Biochemist: The target is a DNA-binding protein from Streptomyces.

Target sequence: MTNSDASAHVGVTEIGEMLGVSRQRANVLVARRDFPPFLARTKAGRVWERAVVEEWEKGWDRTNVGGRPPRSAPQQ

Starting nanobody sequence: QLQLVESGGGLVQAGGSLRLSCTASGSVYNMGWFRQGPGKEREFVAYISSSGGSTYYADSVKGRFTISRDNAKNTLYLQMNSLKSEDTAVYYCAAKVEYSPDGQVWGKGTRVTVSS

Co-folded model of the target and the binder:
Amino acid sequence: MTNSDASAHVGVTEIGEMLGVSRQRANVLVARRDFPPFLARTKAGRVWERAVVEEWEKGWDRTNVGGRPPRSAPQQ
Amino acid sequence: QLQLVESGGGLVQAGGSLRLSCTASGSVYNMGWFRQGPGKEREFVAYISSSGGSTYYADSVKGRFTISRDNAKNTLYLQMNSLKSEDTAVYYCAAKVEYSPDGQVWGKGTRVTVSS
């Protein structure tokens, strides 16, 4: 499994890089109930589909620590 | 032991429809559908939040598949319309859970075969 190219699969380390957080914080995030289910378990650990994590990130409100904000405004 | 049991798979002609179900034996949070076609890696199909308020689909199924859940019945659904031969796969239900080593459990899968 590759960790840095256009690979469709990402592990916790790559998720930390995508989200701009430490690996320790990424471990906390992937354990949350609102985080998407993982795709598979490999010898290197659990993997998610990159696009699923990217979509989850769009709804991730770092200040609310949960789901997508219901509010949508062009300038906010 | 929390269990996920899929049902609704079968043989269907291209252009047809099929509805998959996945019933959980206990409390689950976010749920999703995955699939593995013959000779292929498992891939993501669709995801739904525990409340049902947020959904997300793989590009290959957008507009054709609909994920939903009935929390009163503890059941996840996948409505599959306009089926193509490329949708042939074993479909797996997965759910985020509180008391599991991985925080997640898998169903055994239900087989869907789309004939052209």

Structural biologist: All structures and binding outcomes here are computer predictions, judged by a model's score for the interface rather than measured.

Biochemist: What does the swap Q104W do to the nanobody?

Structural biologist: It is predicted to diminish binding greatly. Binder Q104 rests against target P37 and F38 and hydrogen-bonds to the F38 backbone. With tryptophan, the nanobody cannot be placed reliably. Probably the bulky ring cannot fit where the slender amide makes its bond. The starting design remains the current lead.

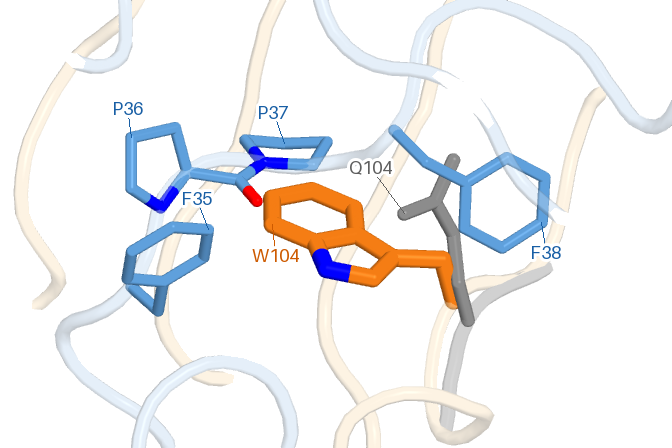
Q104W overlaid on the earlier pose near target P37 and F38, with the old side chain gray, the new one orange and target residues blue. Each close-up shows one of several predicted models, with close polar atoms joined by dashes; the text counts only contacts that most of the models share.

Biochemist: How about N30S/Y47R?

Structural biologist: That design is far inferior by the score. Binder N30 hydrogen-bonds to the backbone of target R33, D34 and F35, while binder Y47 bonds to the D34 backbone and lies against P36 and P37 in the same loop. Changing both leaves no trustworthy pose, and the blame cannot be divided.

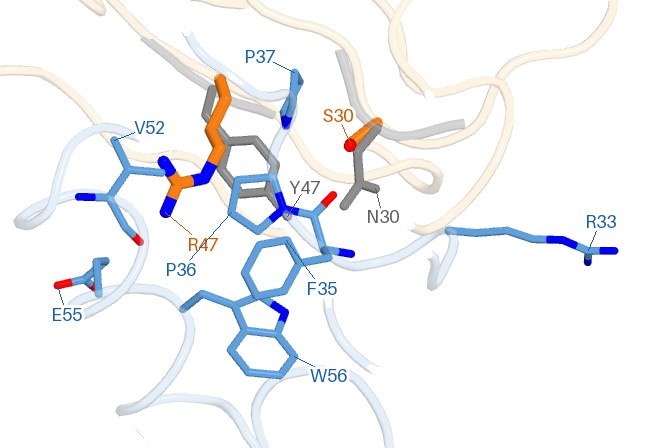
N30S/Y47R overlaid on the earlier pose, near target R33, F35, P36 and P37.

Biochemist: And N30D/K96R?

Structural biologist: The modelled interaction gets much weaker. Like N30, binder K96 bonds to the target loop's backbone, at R32 and F35, and it also touches P37. The variant has no dependable pose. Aspartate cannot donate hydrogen bonds as asparagine does, and arginine is bulkier than lysine, so either could upset the fit.

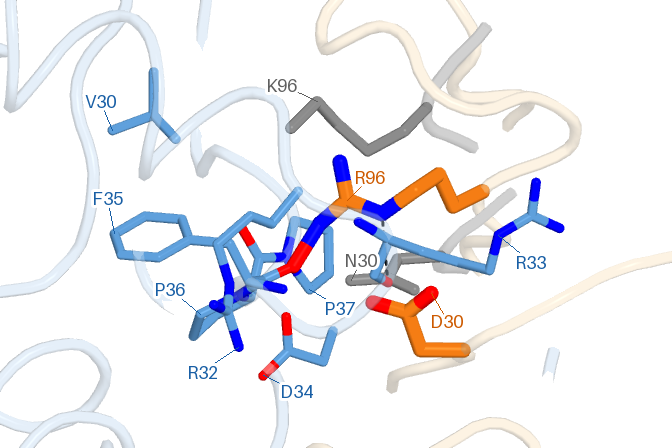
N30D/K96R beside target V30 and the loop from R32 to P37.

Biochemist: What happens with N30F?

Structural biologist: It is predicted to boost binding and becomes the current lead. Asparagine's bonds to target D34 and F35 go, but binder F30 makes a backbone-to-backbone bond with target R33 and lies along D34, F35, P36 and P37. Nonpolar contact with the prolines seems to outweigh the lost polar bonds.

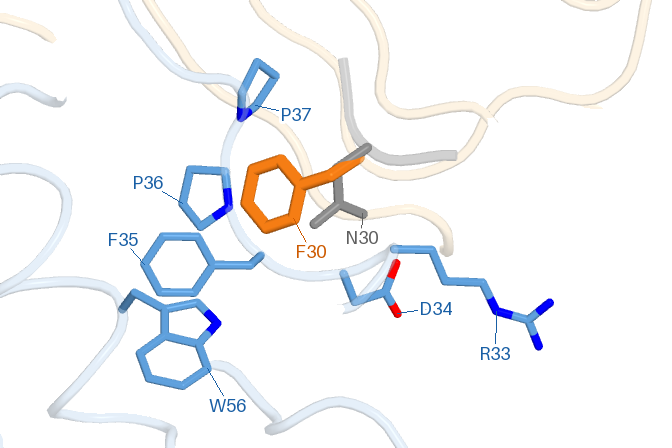
N30F with target residues R33 to P37 and W56.

Biochemist: What does Y29W/S54R do on that background?

Structural biologist: The design is superior by the score, so both swaps join F30 in the current lead. Binder W29 leans on target R33, as the tyrosine does. Binder S54 has no lasting contact, whereas the longer arginine reaches the backbone of target E55. Hydrogen bonds also appear between the binder's F44 backbone and target E49, and between binder Y47 and the target's W56 backbone. Neither swap can take the credit alone.

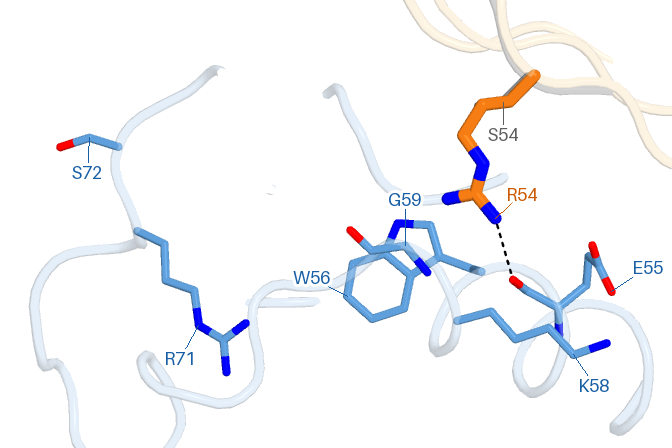
S54R with target residues including E55, W56, K58 and G59.

Biochemist: What about Y47R by itself?

Structural biologist: Predicted binding diminishes sharply. In the current lead, binder Y47 sits against target P36 and V52 and bonds to the W56 backbone. Arginine gives no credible pose, which suggests that this largely nonpolar patch suits an aromatic ring better than a flexible, charged chain.

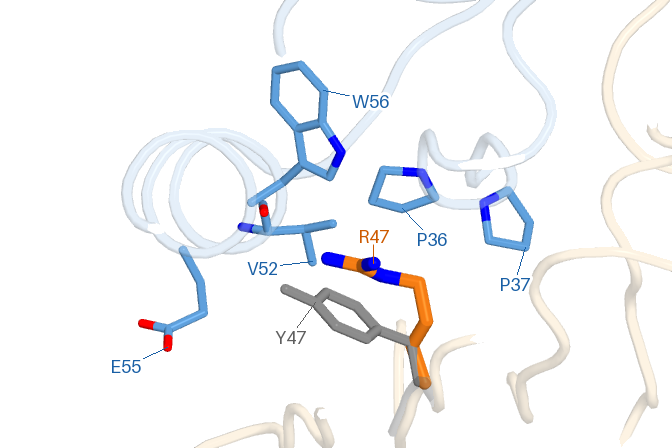
Y47R overlaid on the earlier pose, near target P36, P37, V52 and W56.

Biochemist: How does F30T fare?

Structural biologist: The modelled interaction gets stronger, and the current lead now carries W29, T30 and R54. Binder T30 bonds to the backbone of target R33 and touches P37, giving up the ring's other contacts. Binder D102 gains packing against target R41. Meanwhile, binder Y47 loses its bond to target W56, and binder A94 and K96 ease off target P37 and P36, respectively. A compact residue that still reaches P37 may be enough, although the contacts do not fully explain the gain.

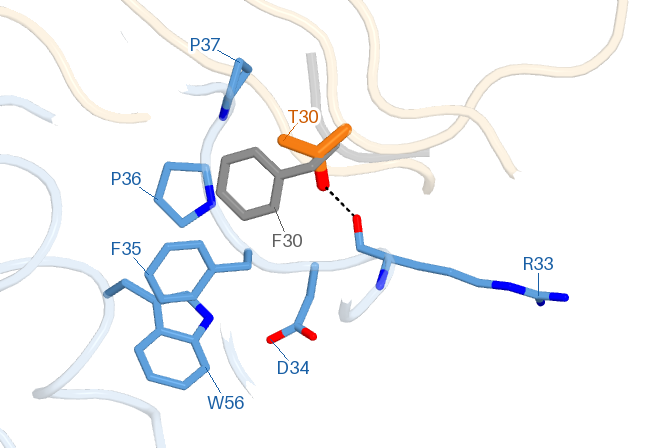
F30T with target residues R33 to P37 and W56.

Biochemist: And G32I/Y47I?

Structural biologist: By the score, it is far inferior. Binder G32 only grazes target P37, and isoleucine there only grazes L39 and E49. Binder I47 keeps the tyrosine's contacts with target P37 and V52 but loses P36. The pose shifts: binder T30 and F34 come off target P37, and binder F44 loses its bond to target E49. Added bulk at 32, the missing ring at 47, or both may unseat the nanobody.

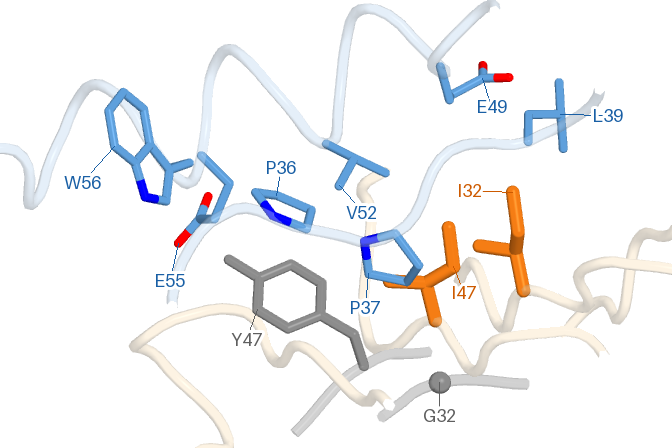
G32I/Y47I near target P36, P37, L39, E49 and V52.

Biochemist: What comes of Y56W?

Structural biologist: It is predicted to diminish binding. Binder Y56 lies against V52 and E55 on a target helix, and tryptophan keeps only the E55 contact. The larger ring apparently cannot settle against the valine, so tyrosine stays.

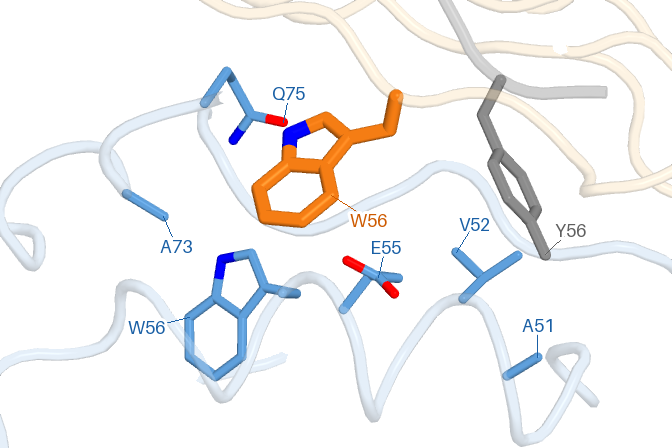
Y56W beside target A51, V52, E55 and W56.

Biochemist: What does E98D do?

Structural biologist: The score is essentially unchanged. Binder E98 has no consistent partner in the current lead, while aspartate forms a salt bridge with target R33. However, binder D102 loses its packing on target R41. The changes may cancel, or the new bridge may be worth little. The swap is not kept.

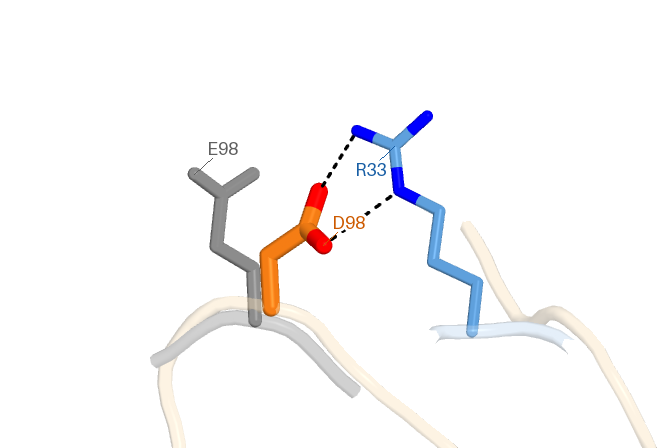
E98D with target R33.

Biochemist: And Y56L?

Structural biologist: The modelled interaction gets weaker. Leucine touches target E55 and W56 but misses V52. Binder Y47 also loses target V52, and binder D102 no longer packs against target R41. Both replacements for binder Y56 thus give up the valine, suggesting that tyrosine's shape matters more than hydrophobicity alone.

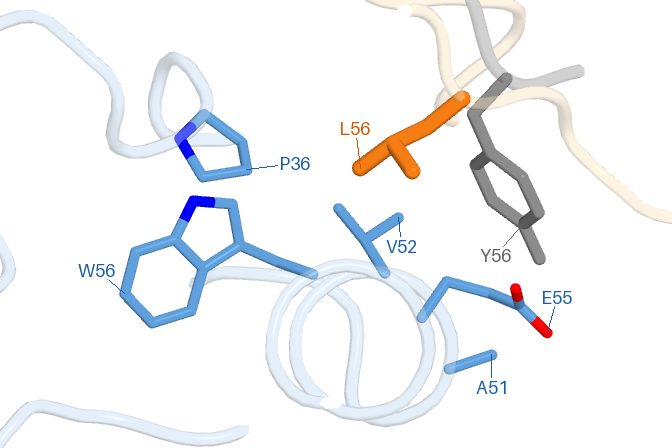
Y56L near target P36, V52, E55 and W56.

Biochemist: How does R54I compare?

Structural biologist: It is about level by the score, and arginine stays. In the current lead, binder R54 merely brushes target E55 and G59, and isoleucine makes no persistent contact. The arginine's earlier hydrogen bond is already absent, so there seems to be little to lose.

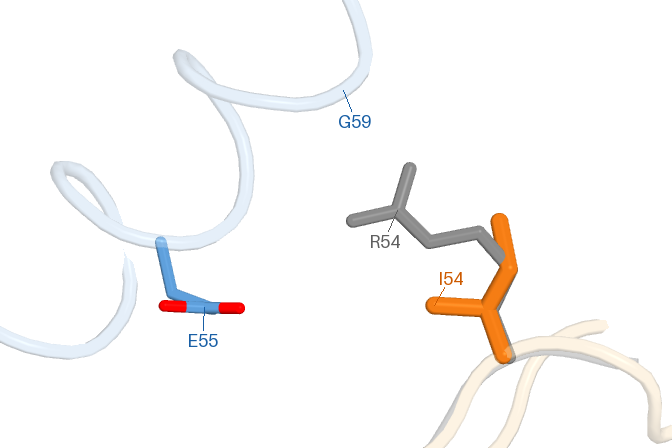
R54I with target E55 and G59.

Biochemist: What does Q104W do in the current lead?

Structural biologist: It is again far inferior by the score. Binder Q104 still nestles against target P37 and F38 and bonds to the F38 backbone, and tryptophan again leaves the pose unresolved. The same result on two backgrounds points to a local need for glutamine's size or hydrogen bonding.

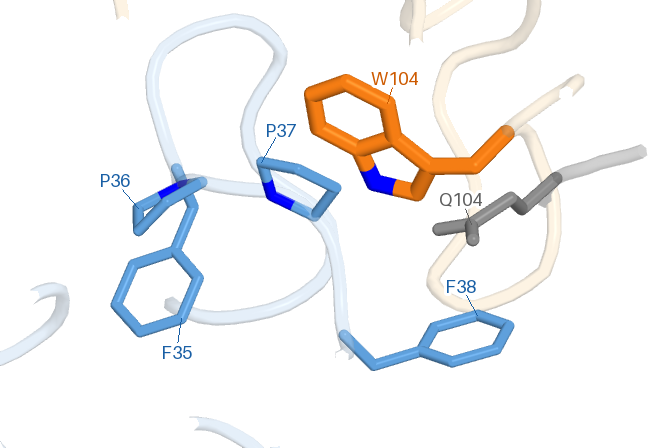
Q104W beside target F35, P36, P37 and F38.

Biochemist: What about D102R?

Structural biologist: This swap is predicted to diminish binding. Binder D102 contacts target F38 and R41 and forms a salt bridge with the latter. Arginine forfeits that pairing and brings its positive charge near target R46, where repulsion is likely. Binder T30 also loses target P37. Its new bond to the target's D34 backbone, and a contact between binder Y56 and target A51, apparently do not compensate.

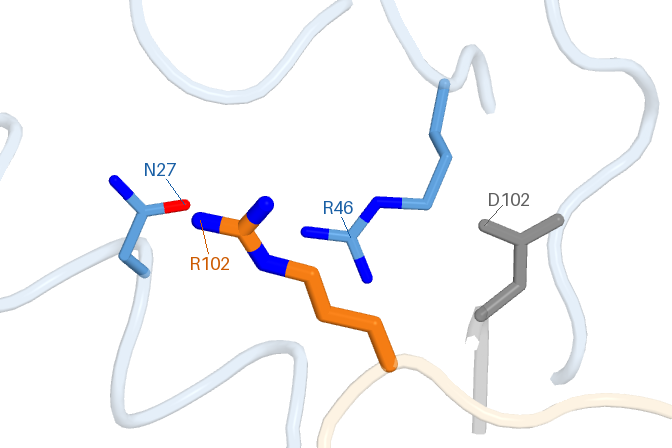
D102R near target N27 and R46, with the old binder overlaid on the new pose.

Biochemist: And T30N/K96R?

Structural biologist: The design is inferior by the score. Binder N30 bonds to the backbone of target R33, D34 and F35 but lacks threonine's contact with P37. Binder R96 keeps lysine's bonds to the backbone of target R32 and F35, loses the one to V30, and adds packing against P36 and P37. This pair alone cannot show which trade is costly.

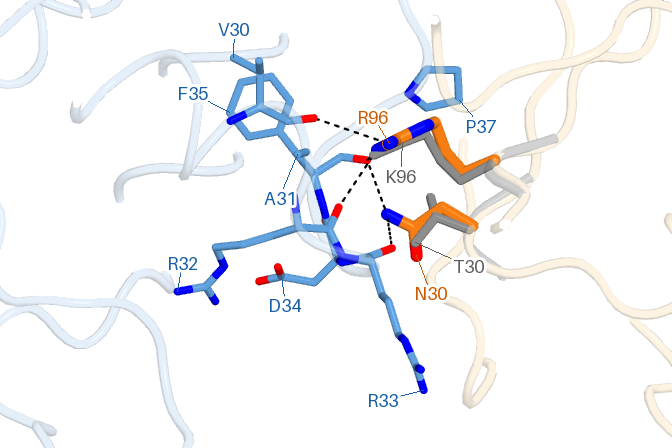
T30N/K96R with target V30, R32, R33, D34, F35 and P37.

Biochemist: What happens with R54T/A94G?

Structural biologist: The modelled interaction weakens. Binder T54 loses arginine's faint contact with target E55 and G59, while binder residue 94 only skims target P37 either way. The contacts do not explain the drop. Glycine might loosen the nanobody's strand, but that is conjecture.

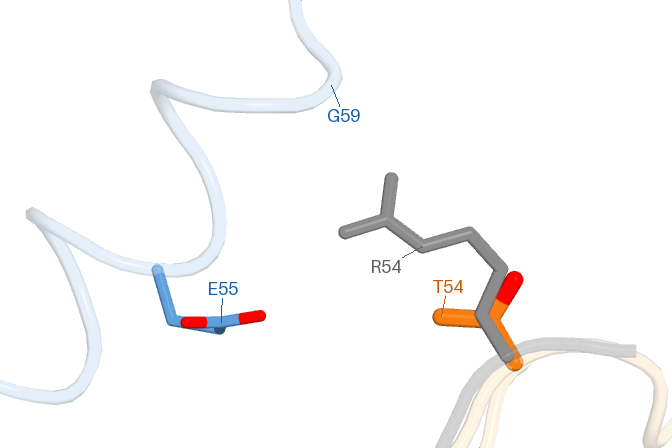
R54T with target E55 and G59.

Biochemist: How about W29G/K96E?

Structural biologist: Binding is predicted to diminish steeply, and no reliable pose emerges. Glycine removes the binder ring that covers target R33. Glutamate replaces a lysine that bonds to the backbone of target V30, R32 and F35, presumably confronting carbonyl oxygens with a negative charge. Either could be damaging.

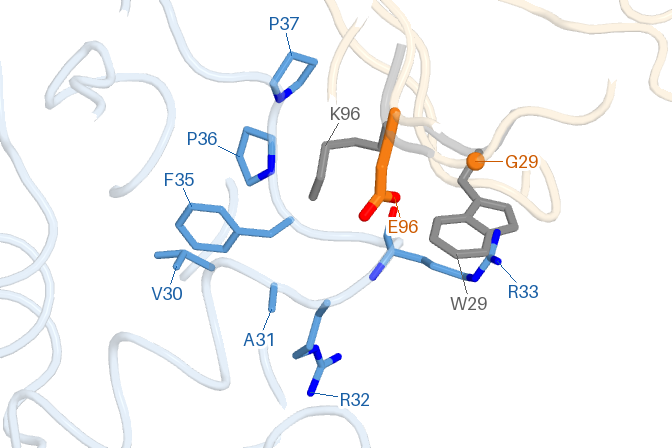
W29G/K96E near target V30, R32, R33 and F35.

Biochemist: What does W29E do?

Structural biologist: It makes the modelled interaction much weaker. Glutamate still touches target R33, but no salt bridge appears despite the opposite charges, and binder D102 loses its packing on target R41. This arginine may prefer a broad aromatic face, which both tyrosine and tryptophan offer.

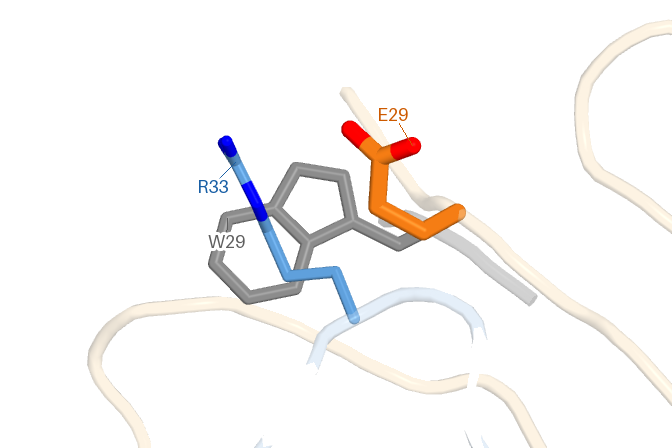
W29E with target R33.

Biochemist: And T30N alone?

Structural biologist: It is far inferior by the score. Asparagine bonds to the backbone of target D34 and F35 as well as R33, but gives up P37. Phenylalanine and threonine both touch that proline and both outscore asparagine, so this packing may matter more than extra hydrogen bonds. Since T30N/K96R falls less far, K96R may soften the loss, though it is untested alone.

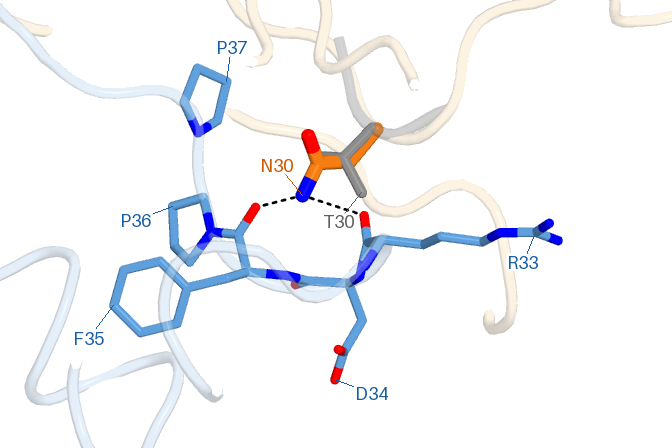
T30N beside target R33, D34, F35, P36 and P37.

Biochemist: Which design comes out best overall?

Structural biologist: The one carrying Y29W/N30T/S54R, which is far superior to the start by the score and has a confidently predicted interface.

Final sequence: QLQLVESGGGLVQAGGSLRLSCTASGSVWTMGWFRQGPGKEREFVAYISSSGGRTYYADSVKGRFTISRDNAKNTLYLQMNSLKSEDTAVYYCAAKVEYSPDGQVWGKGTRVTVSS

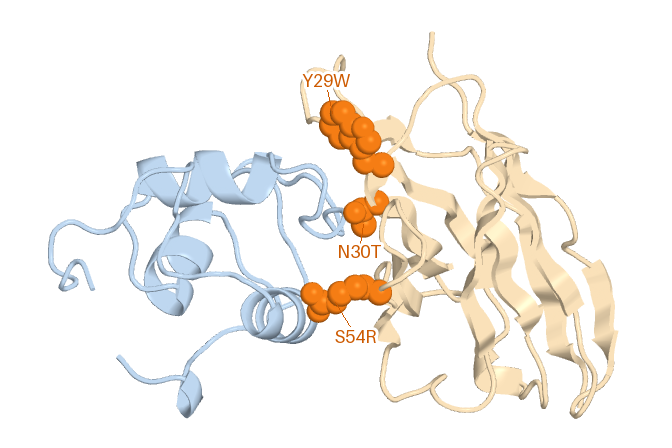
The whole final complex, with the target pale blue, the binder pale orange and the side chains changed by Y29W/N30T/S54R as orange spheres.

Biochemist: So what does this target want from a binder?

Structural biologist: The predictions favor a binder that grips the target loop from R32 to L39, bonding to its backbone while covering its nonpolar side chains. That means an aromatic residue at binder 29 against target R33, and threonine at binder 30 to combine a backbone bond with contact on target P37. Binder K96 and Q104 supply further hydrogen bonds to the target backbone.

Tyrosines are favored at binder 47, spanning the target's prolines and V52, and at binder 56, against target V52 and E55. An acidic residue at binder 102 pairs with target R41. Binder F34, R42 and W106 cover the target stretch from P37 to L39, and binder F44 meets target E49 and V52, though no swap tests these four. Binder 54 and 98 appear more forgiving.

The predictions disfavor tryptophan at binder 104, arginine at 47 or 102, glutamate at 29, asparagine at 30, and leucine or tryptophan at 56. They also caution against trading away packing on the target's P37 or V52, even when other contacts appear in its place.